# Reading a minibinder interface on a DinB family protein

The target, a DinB family protein from Acidobacteriaceae: MTLAERLLPELEQQLANTRKVLHEVPDGRNDFAPHEKSMPLTRLAGHTAELVGFATLHLTVPSINMGTPEDPRKILRMGLKADLLTEFEGMAARLVETLKATSDAAFDEEYTLLRQGNVVIRTTRYGAYRTLFLDHMIHHRAQLGVYLRLMGEKVPATFGPSADEK

The starting design, an 80-residue minibinder: GPGYLERLQALLDALVAAYQNDELSPEFLEAIKQGLDAVAEEVAADPDVTDEEREALEAVQEYYDIVAVEFLEGAPFAQQ

Predicted structure:
């Protein structure tokens, strides 16, 4: 089996889990934050979703130079949850297509993340997919779960039951 | 139309220069946002807007969002 074929079931499961969590985010609480140093809900929800769009870039471009006019990233802030979910589904579908088309050799290619010309991360496309996207999305999704609990919303089951979903 | 491309280029040039020179401030970013919003409002009301003008507006808005996230939110990826 190719690496893409091995990764696809995991990607689909984790996108489904992220969809479940985003679905529970309330409208009208965009300024909520647990602390002044924490992201507001509008950005945390947006950031969790935008990582899916970044993943397609990690698999298709050789580098991203952050903070330049050529930076291809689309930064998201949640306005209405319905609009964020629409963006998420489009990005998720595109990423699934991209993953299916990514050869084992392509996964071994170098990927470089720069900030205004200075190297921040040098890795493989696989390394970028794993750490900058998948692990990163799960990390922020877990933060969203805490935000949901603090706001009195339902926390879905993702890696086993929650108090709200067995 | 009413100089959309020239106005967008000026906003972009100012934003790029301020970011590259570490001259960003909340007041500066607010001024850029107001200029972009004014163009966006005029573009939305203008039946003669070209595809080039719409694409240019979107591109400058997207770059503004990248810069604003890094500056105003204290580099939200600092502890990734």
């Amino acid at each position: 089996m190719t690496l893409a074929e091995r990764l696809l079931p995991e990607l689909e499961q984790q996108l489904a889990n992220t969809r479940k969590v985003l679905h529970e985010v309330p409208d009208g609480r965009n300024d909520f934050a647990p602390h002044e140093k924490s992201m507001p809900l509008t950005r945390l929800a947006g950031h969790t979703a935008e990582l899916v769009g970044f993943a397609t870039l990690h698999l298709t471009v050789p580098s991203i130079n952050m903070g330049t006019p050529e930076d291809p990233r689309k930064i998201l802030r949640m306005g209405l949850k319905a609009d964020l979910l629409t963006e998420f589904e489009g990005m998720a579908a595109r990423l699934v297509e991209t993953l299916k088309a990514t050869s084992d050799a392509a996964f071994d290619e170098e990927y470089t993340l720069l900030r205004q010309g200075n190297v921040v991360i040098r890795t493989t496309r696989y390394g970028a997919y794993r750490t900058l996207f998948l692990d990163h999305m799960i990390h922020h999704r877990a933060q969203l779960g805490v935000y949901l609990r603090l706001m009195g919303e339902k926390v879905p089951a993702t890696f086993g039951p929650s108090a709200d979903e067995k | 139309g009413p100089g959309y491309l020239e106005r967008l280029q000026a906003l972009l040039d100012a934003l790029v220069a301020a970011y590259q020179n570490d001259e960003l401030s909340p007041e500066f970013l607010e001024a850029i946002k107001q200029g972009l919003d004014a163009v966006a409002e005029e573009v939305a009301a203008d039946p003669d807007v070209t595809d080039e003008e719409r694409e240019a507006l979107e591109a400058v808005q997207e770059y503004y969002d990248i810069v604003a996230v890094e500056f105003l939110e204290g580099a939200p990826f600092a502890q990734q």

The site centres on the target's mostly loop stretch from Met66 to Arg77, together with Arg43 on a helix and Arg115 on a strand. The binder meets it with helices 1 and 3 and the loop after helix 3. All structures and binding outcomes here are computed predictions, not measurements. Each variant is compared with the parent sequence, the best design up to that point.

## 1. A75P

If A75P is introduced into the binder, predicted binding improves greatly. Ala75, in the loop after helix 3, has no lasting contact, whereas proline rests against target Arg115, and binder Ile66 picks up target Arg73. The ring probably both supplies a packing surface and stiffens the loop. A75P is carried forward.

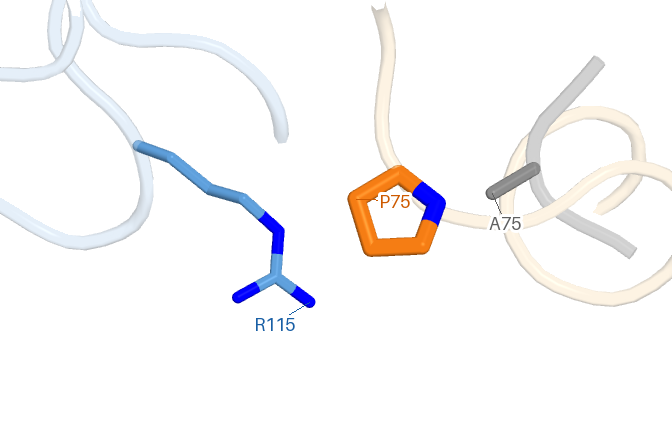
A75P beside target Arg115, with the old side chain gray, the new one orange and target residues blue. Throughout, dashed lines are the polar contacts of just the one model drawn; the text counts only contacts that most of the models share.

## 2. E70Y

In the E70Y variant, the predicted association is far weaker than in the parent sequence. Glu70 on binder helix 3 forms a salt bridge with target Arg115, which tyrosine cannot replace. The variant cannot be placed reliably on the target, so blaming the lost charge is an inference.

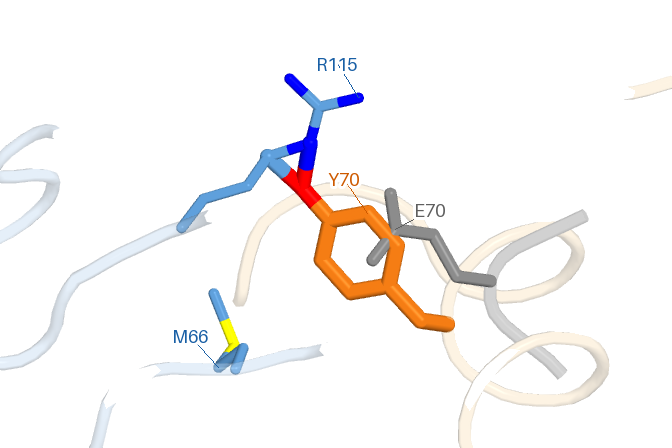
E70Y with target Met66 and Arg115.

## 3. E73P

Carrying E73P, the modelled complex appears far less stable. Glu73, late in binder helix 3, pairs with target Arg43; proline only grazes target Glu36, Lys37 and Met39. The binder shifts, and its Ile66, Pro75 and Pro76 each lose a contact. Proline removes the charge and may also distort the helix end.

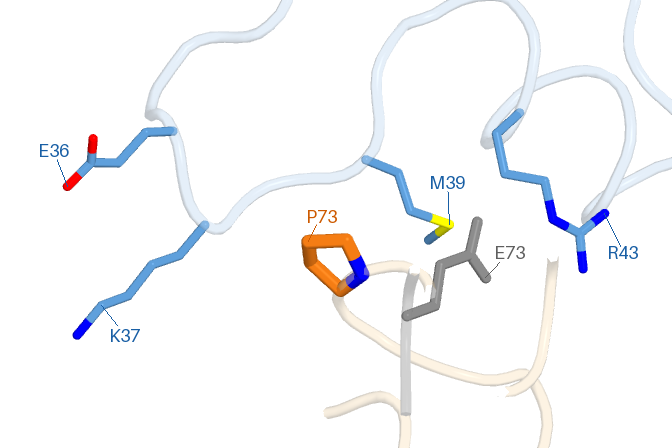
E73P with target Glu36, Lys37, Met39 and Arg43.

## 4. F77I

With F77I, binding is expected to weaken sharply. Phe77 in the binder's terminal loop lies against a hydrophobic patch of target Leu113, Ile121 and Leu132. Smaller, branched isoleucine presumably cannot span it as the ring does, though no dependable arrangement emerges to show this.

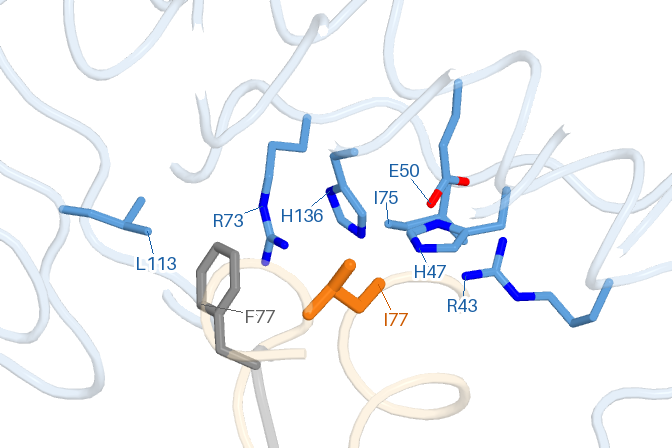
F77I laid onto the parent's pose, with target Arg43, His47, Glu50, Arg73, Ile75, Leu113 and His136.

## 5. E62W

In the E62W variant, computed binding is much weaker. Glu62 on binder helix 3 only brushes target Lys74. Tryptophan covers target Pro72, Arg73 and Lys74 and hydrogen bonds to the Arg73 backbone, but the binder moves and its Ile66 loses that arginine. The bulky ring seems to gain local contacts at the expense of the overall fit.

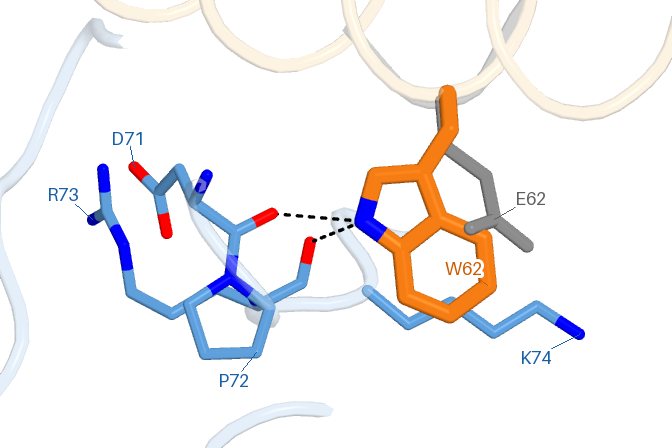
E62W with target Asp71, Pro72, Arg73 and Lys74.

## 6. E62R

Carrying E62R, the predicted complex appears more stable. Where glutamate hardly engages, arginine hydrogen bonds to the backbone of target Asp71 and lies along target Pro72 and Arg73. A long, flexible donor can apparently reach this loop without displacing the binder as tryptophan does. E62R joins the parent sequence.

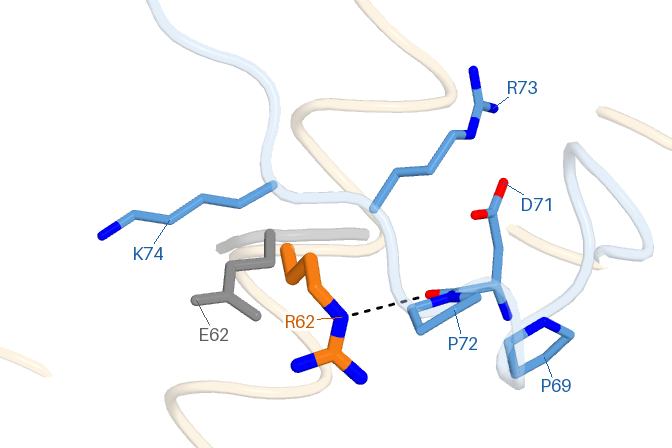
E62R with target Pro69, Asp71, Pro72, Arg73 and Lys74.

## 7. V69L

If V69L is introduced, predicted binding weakens. Valine and leucine at this helix 3 position both sit against target Arg43 and Ile75. With leucine, however, binder Arg62 loses its hydrogen bond and binder Glu73 its packing against Arg43, suggesting that the extra bulk unsettles a close fit.

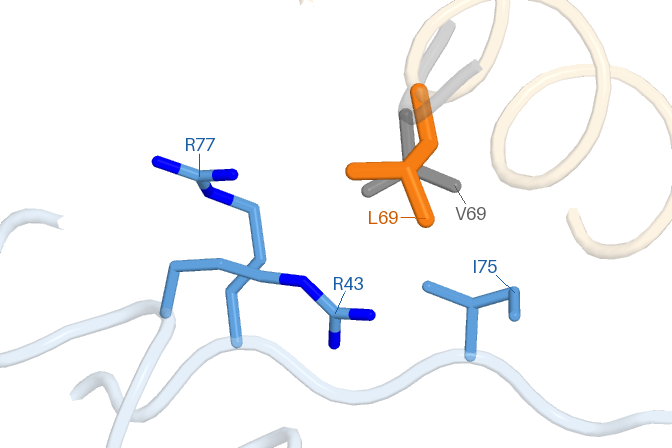
V69L with target Arg43, Ile75 and Arg77.

## 8. E70V

In the E70V variant, the modelled hold on the target is far weaker. Valine trades the salt bridge with target Arg115 for contact with target Met66. Binder Tyr19 and Pro76 gain contacts, while binder Leu12, Arg62 and Ile66 lose some. Hydrophobic packing seems a poor substitute for the charge pair.

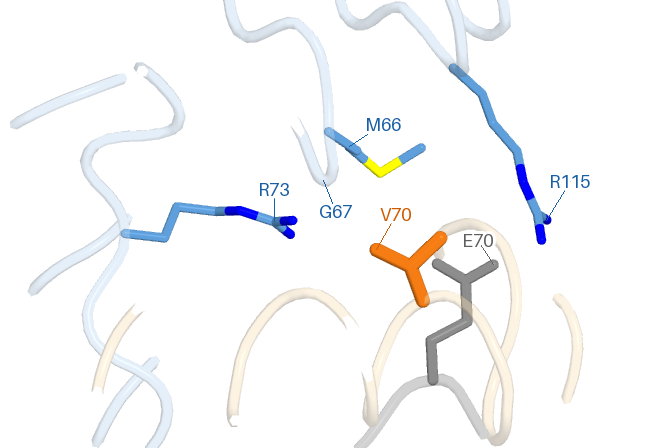
E70V with target Met66, Gly67, Arg73 and Arg115.

## 9. P76Q

With P76Q, the computed complex looks less stable. Pro76 in the binder's loop leans on target Met66, whereas glutamine finds no consistent partner. Neighbouring binder Phe77 also loses target Leu113 and Leu132, so the proline probably helps position that ring.

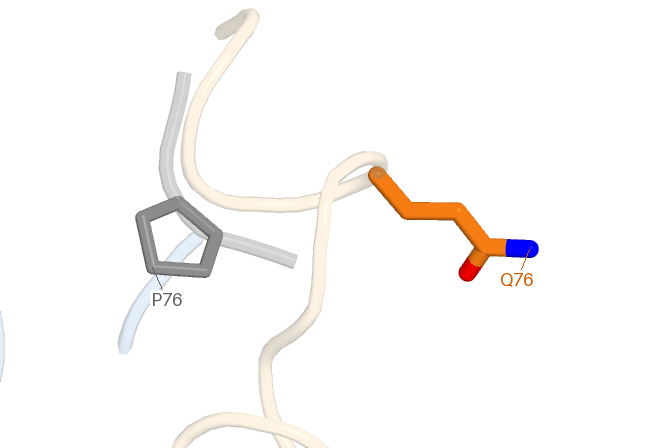
P76Q with the old binder laid onto the new pose and no target residue near enough to draw.

## 10. L72E

Introducing L72E is predicted to improve binding. Leu72 on binder helix 3 makes no sustained contact, but glutamate forms a salt bridge with target Arg77. The gain plausibly comes from giving that arginine an opposite charge within reach. L72E is kept.

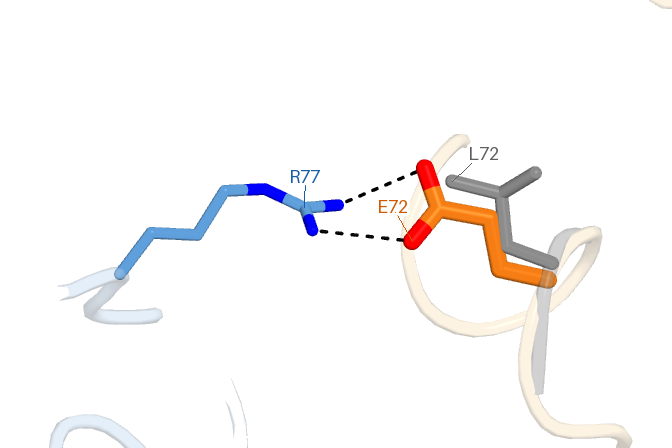
L72E with target Arg77.

## 11. Y19F

In the Y19F variant, predicted binding is about as strong as in the parent sequence. Tyr19 on binder helix 1 contacts target Gly67 and Gln116 and hydrogen bonds to target Arg115. Phenylalanine keeps the packing without the hydrogen bond, which therefore seems to contribute little. The parent retains tyrosine.

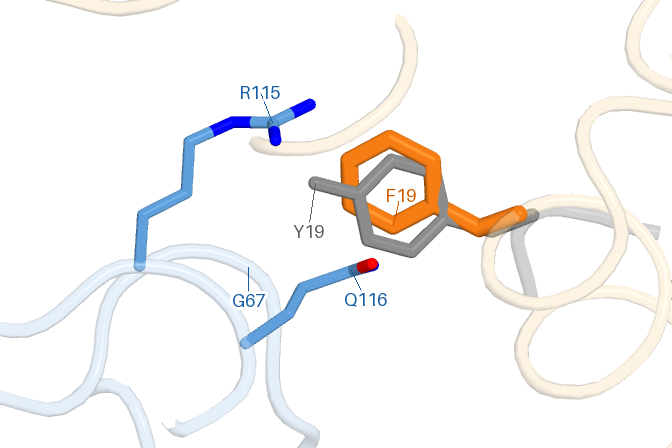
Y19F with target Gly67, Arg115 and Gln116.

## 12. Y19L

Carrying Y19L, the modelled complex appears about as stable as the parent's. Leucine keeps only the contact with target Gly67, giving up Gln116 and Arg115. Even the aromatic ring looks dispensable here, but the substitution offers no advantage and is not kept.

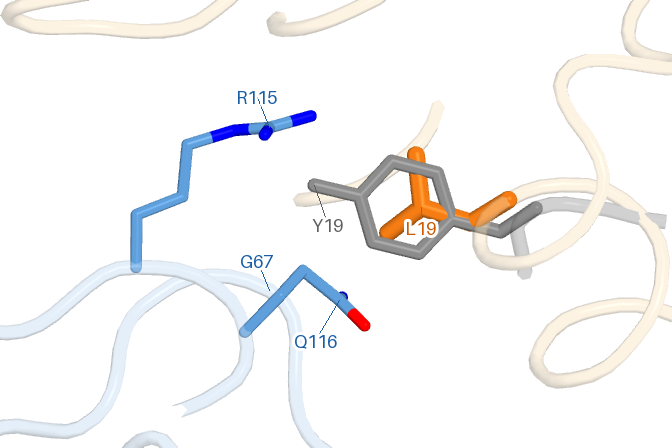
Y19L with target Gly67, Arg115 and Gln116.

## 13. V69E

If V69E is introduced, binding is expected to weaken. Glutamate preserves valine's packing against target Arg43 and Ile75 and adds salt bridges to target Arg43 and Arg77, so the contacts do not explain the loss. As with leucine, a longer side chain may fit poorly, and partly burying a charge could add a cost.

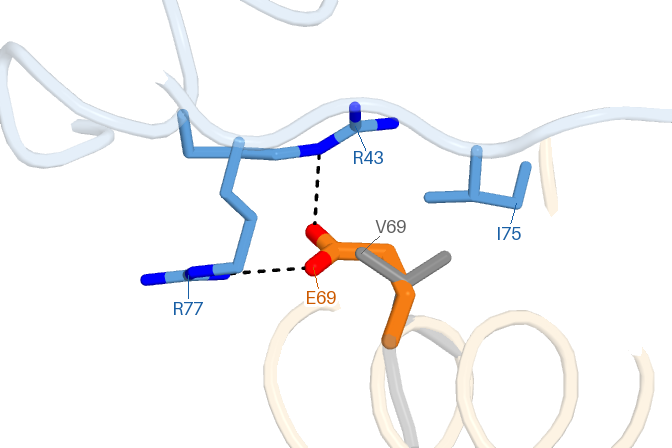
V69E with target Arg43, Ile75 and Arg77.

## 14. Y63Q

In the Y63Q variant, the computed association is weaker. Tyr63 on binder helix 3 lies across target Gly67, Thr68 and Pro69 and hydrogen bonds to the Gly67 backbone. Glutamine keeps the bond but loses the packing, and binder Leu12 leaves target Pro69. A new hydrogen bond from the binder's Tyr19 backbone to target Gln116 does not compensate, suggesting that the ring's broad surface matters.

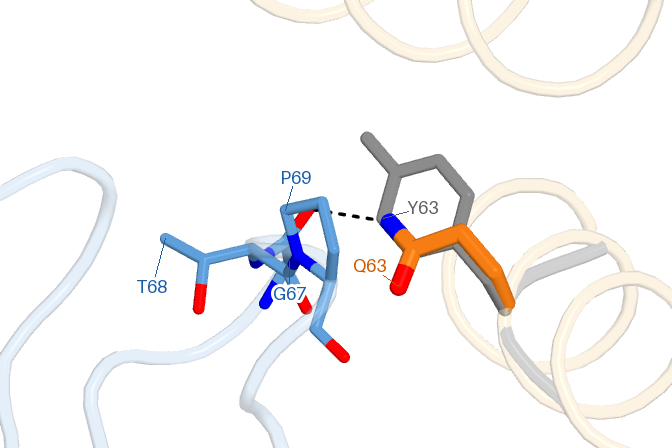
Y63Q with target Gly67, Thr68 and Pro69.

## 15. P75E

Carrying P75E, the predicted complex appears less stable. Glutamate touches target Arg115 as proline does and even adds a salt bridge. Contacts alone do not account for the result; a more flexible binder loop is a reasonable explanation.

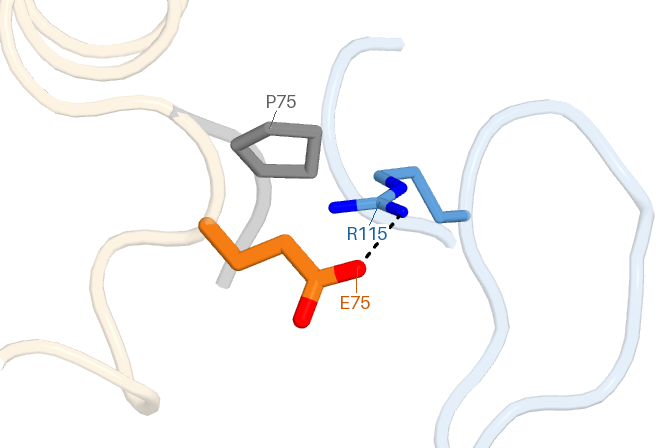
P75E with target Arg115.

## 16. P75V

With P75V, modelled binding weakens. Valine still meets target Arg115, but binder Pro76 comes away from target Met66. Alanine, glutamate and valine all fall short of proline, which points to its backbone restraint as the useful property.

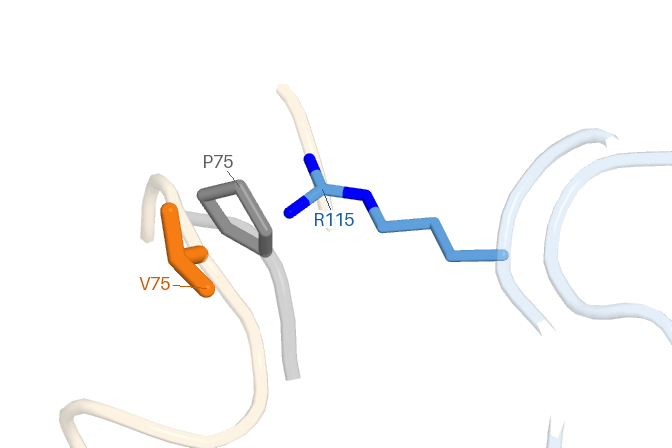
P75V with target Arg115.

## 17. E70K

In the E70K variant, predicted binding is far weaker than in the parent sequence. Lysine replaces the salt bridge with a positive charge close to target Arg115. The binder repositions, and its Pro75, Pro76 and Phe77 lose target Arg115, Met66 and Ile121 respectively, although its Gln80 backbone gains a hydrogen bond to target His140. Repulsion may contribute, but the common thread with tyrosine and valine is the missing carboxylate.

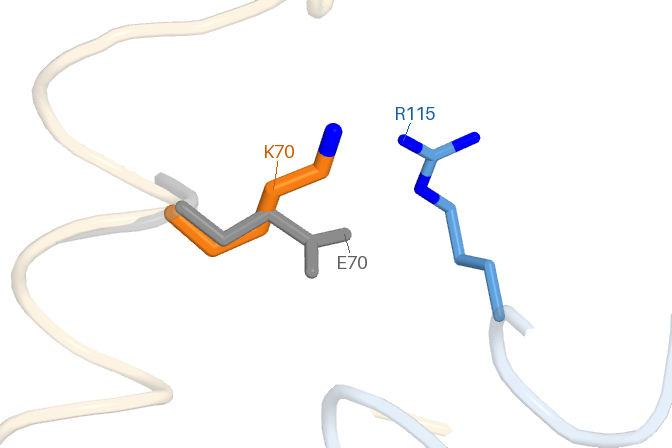
E70K with target Arg115.

## 18. A68Q

Carrying A68Q, the computed complex appears about as stable as the parent's. Alanine and glutamine at this helix 3 position both merely skim target Arg77, consistent with a place at the interface margin. The parent keeps alanine.

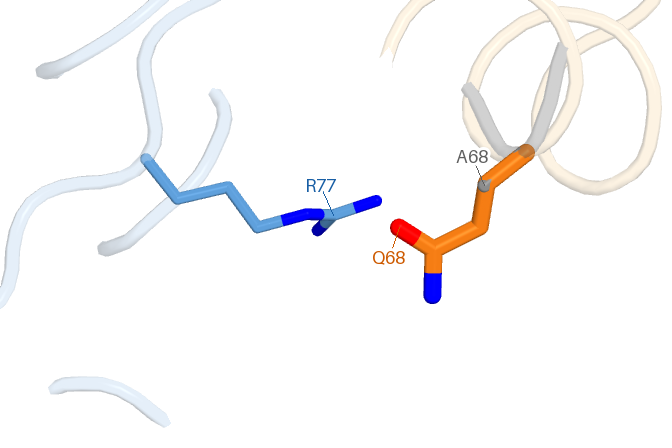
A68Q with target Arg77.

## The resulting design

The best design carries E62R/L72E/A75P. It is predicted to bind far better than the start, with a confidently modelled interface.

Its sequence: GPGYLERLQALLDALVAAYQNDELSPEFLEAIKQGLDAVAEEVAADPDVTDEEREALEAVQRYYDIVAVEFEEGPPFAQQ

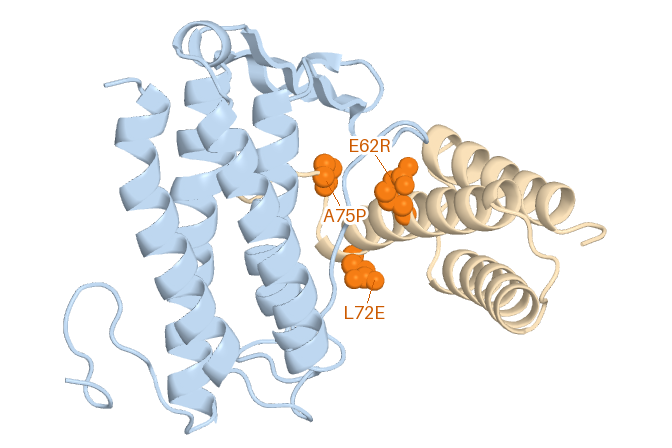
The whole final complex, with the target pale blue, the binder pale orange and side chains that differ from the start as orange spheres.

## What this target wants

The predictions favor acidic side chains on binder helix 3 placed opposite the target's arginines: Glu70 for Arg115, Glu72 for Arg77 and Glu73 for Arg43. Position 70 is especially sensitive, while the evidence at 73 is less clean because proline changes both charge and backbone.

Along the target's long loop, they favor a flexible hydrogen bond donor, arginine, at binder position 62, an aromatic ring at 63 and compact valine at 69, supported by packing from binder Leu12, Val16, Asp65 and Ile66. In the binder's terminal loop, they favor prolines at 75 and 76, followed by Phe77 against the target's hydrophobic patch. Binder positions 19 and 68 tolerate the substitutions tried.

They argue against tryptophan at 62, longer side chains at 69, removing the acid at 70, proline at 73, and replacing either loop proline or the rings at 63 and 77. An added salt bridge or hydrogen bond appears to help only when the surrounding fit is preserved.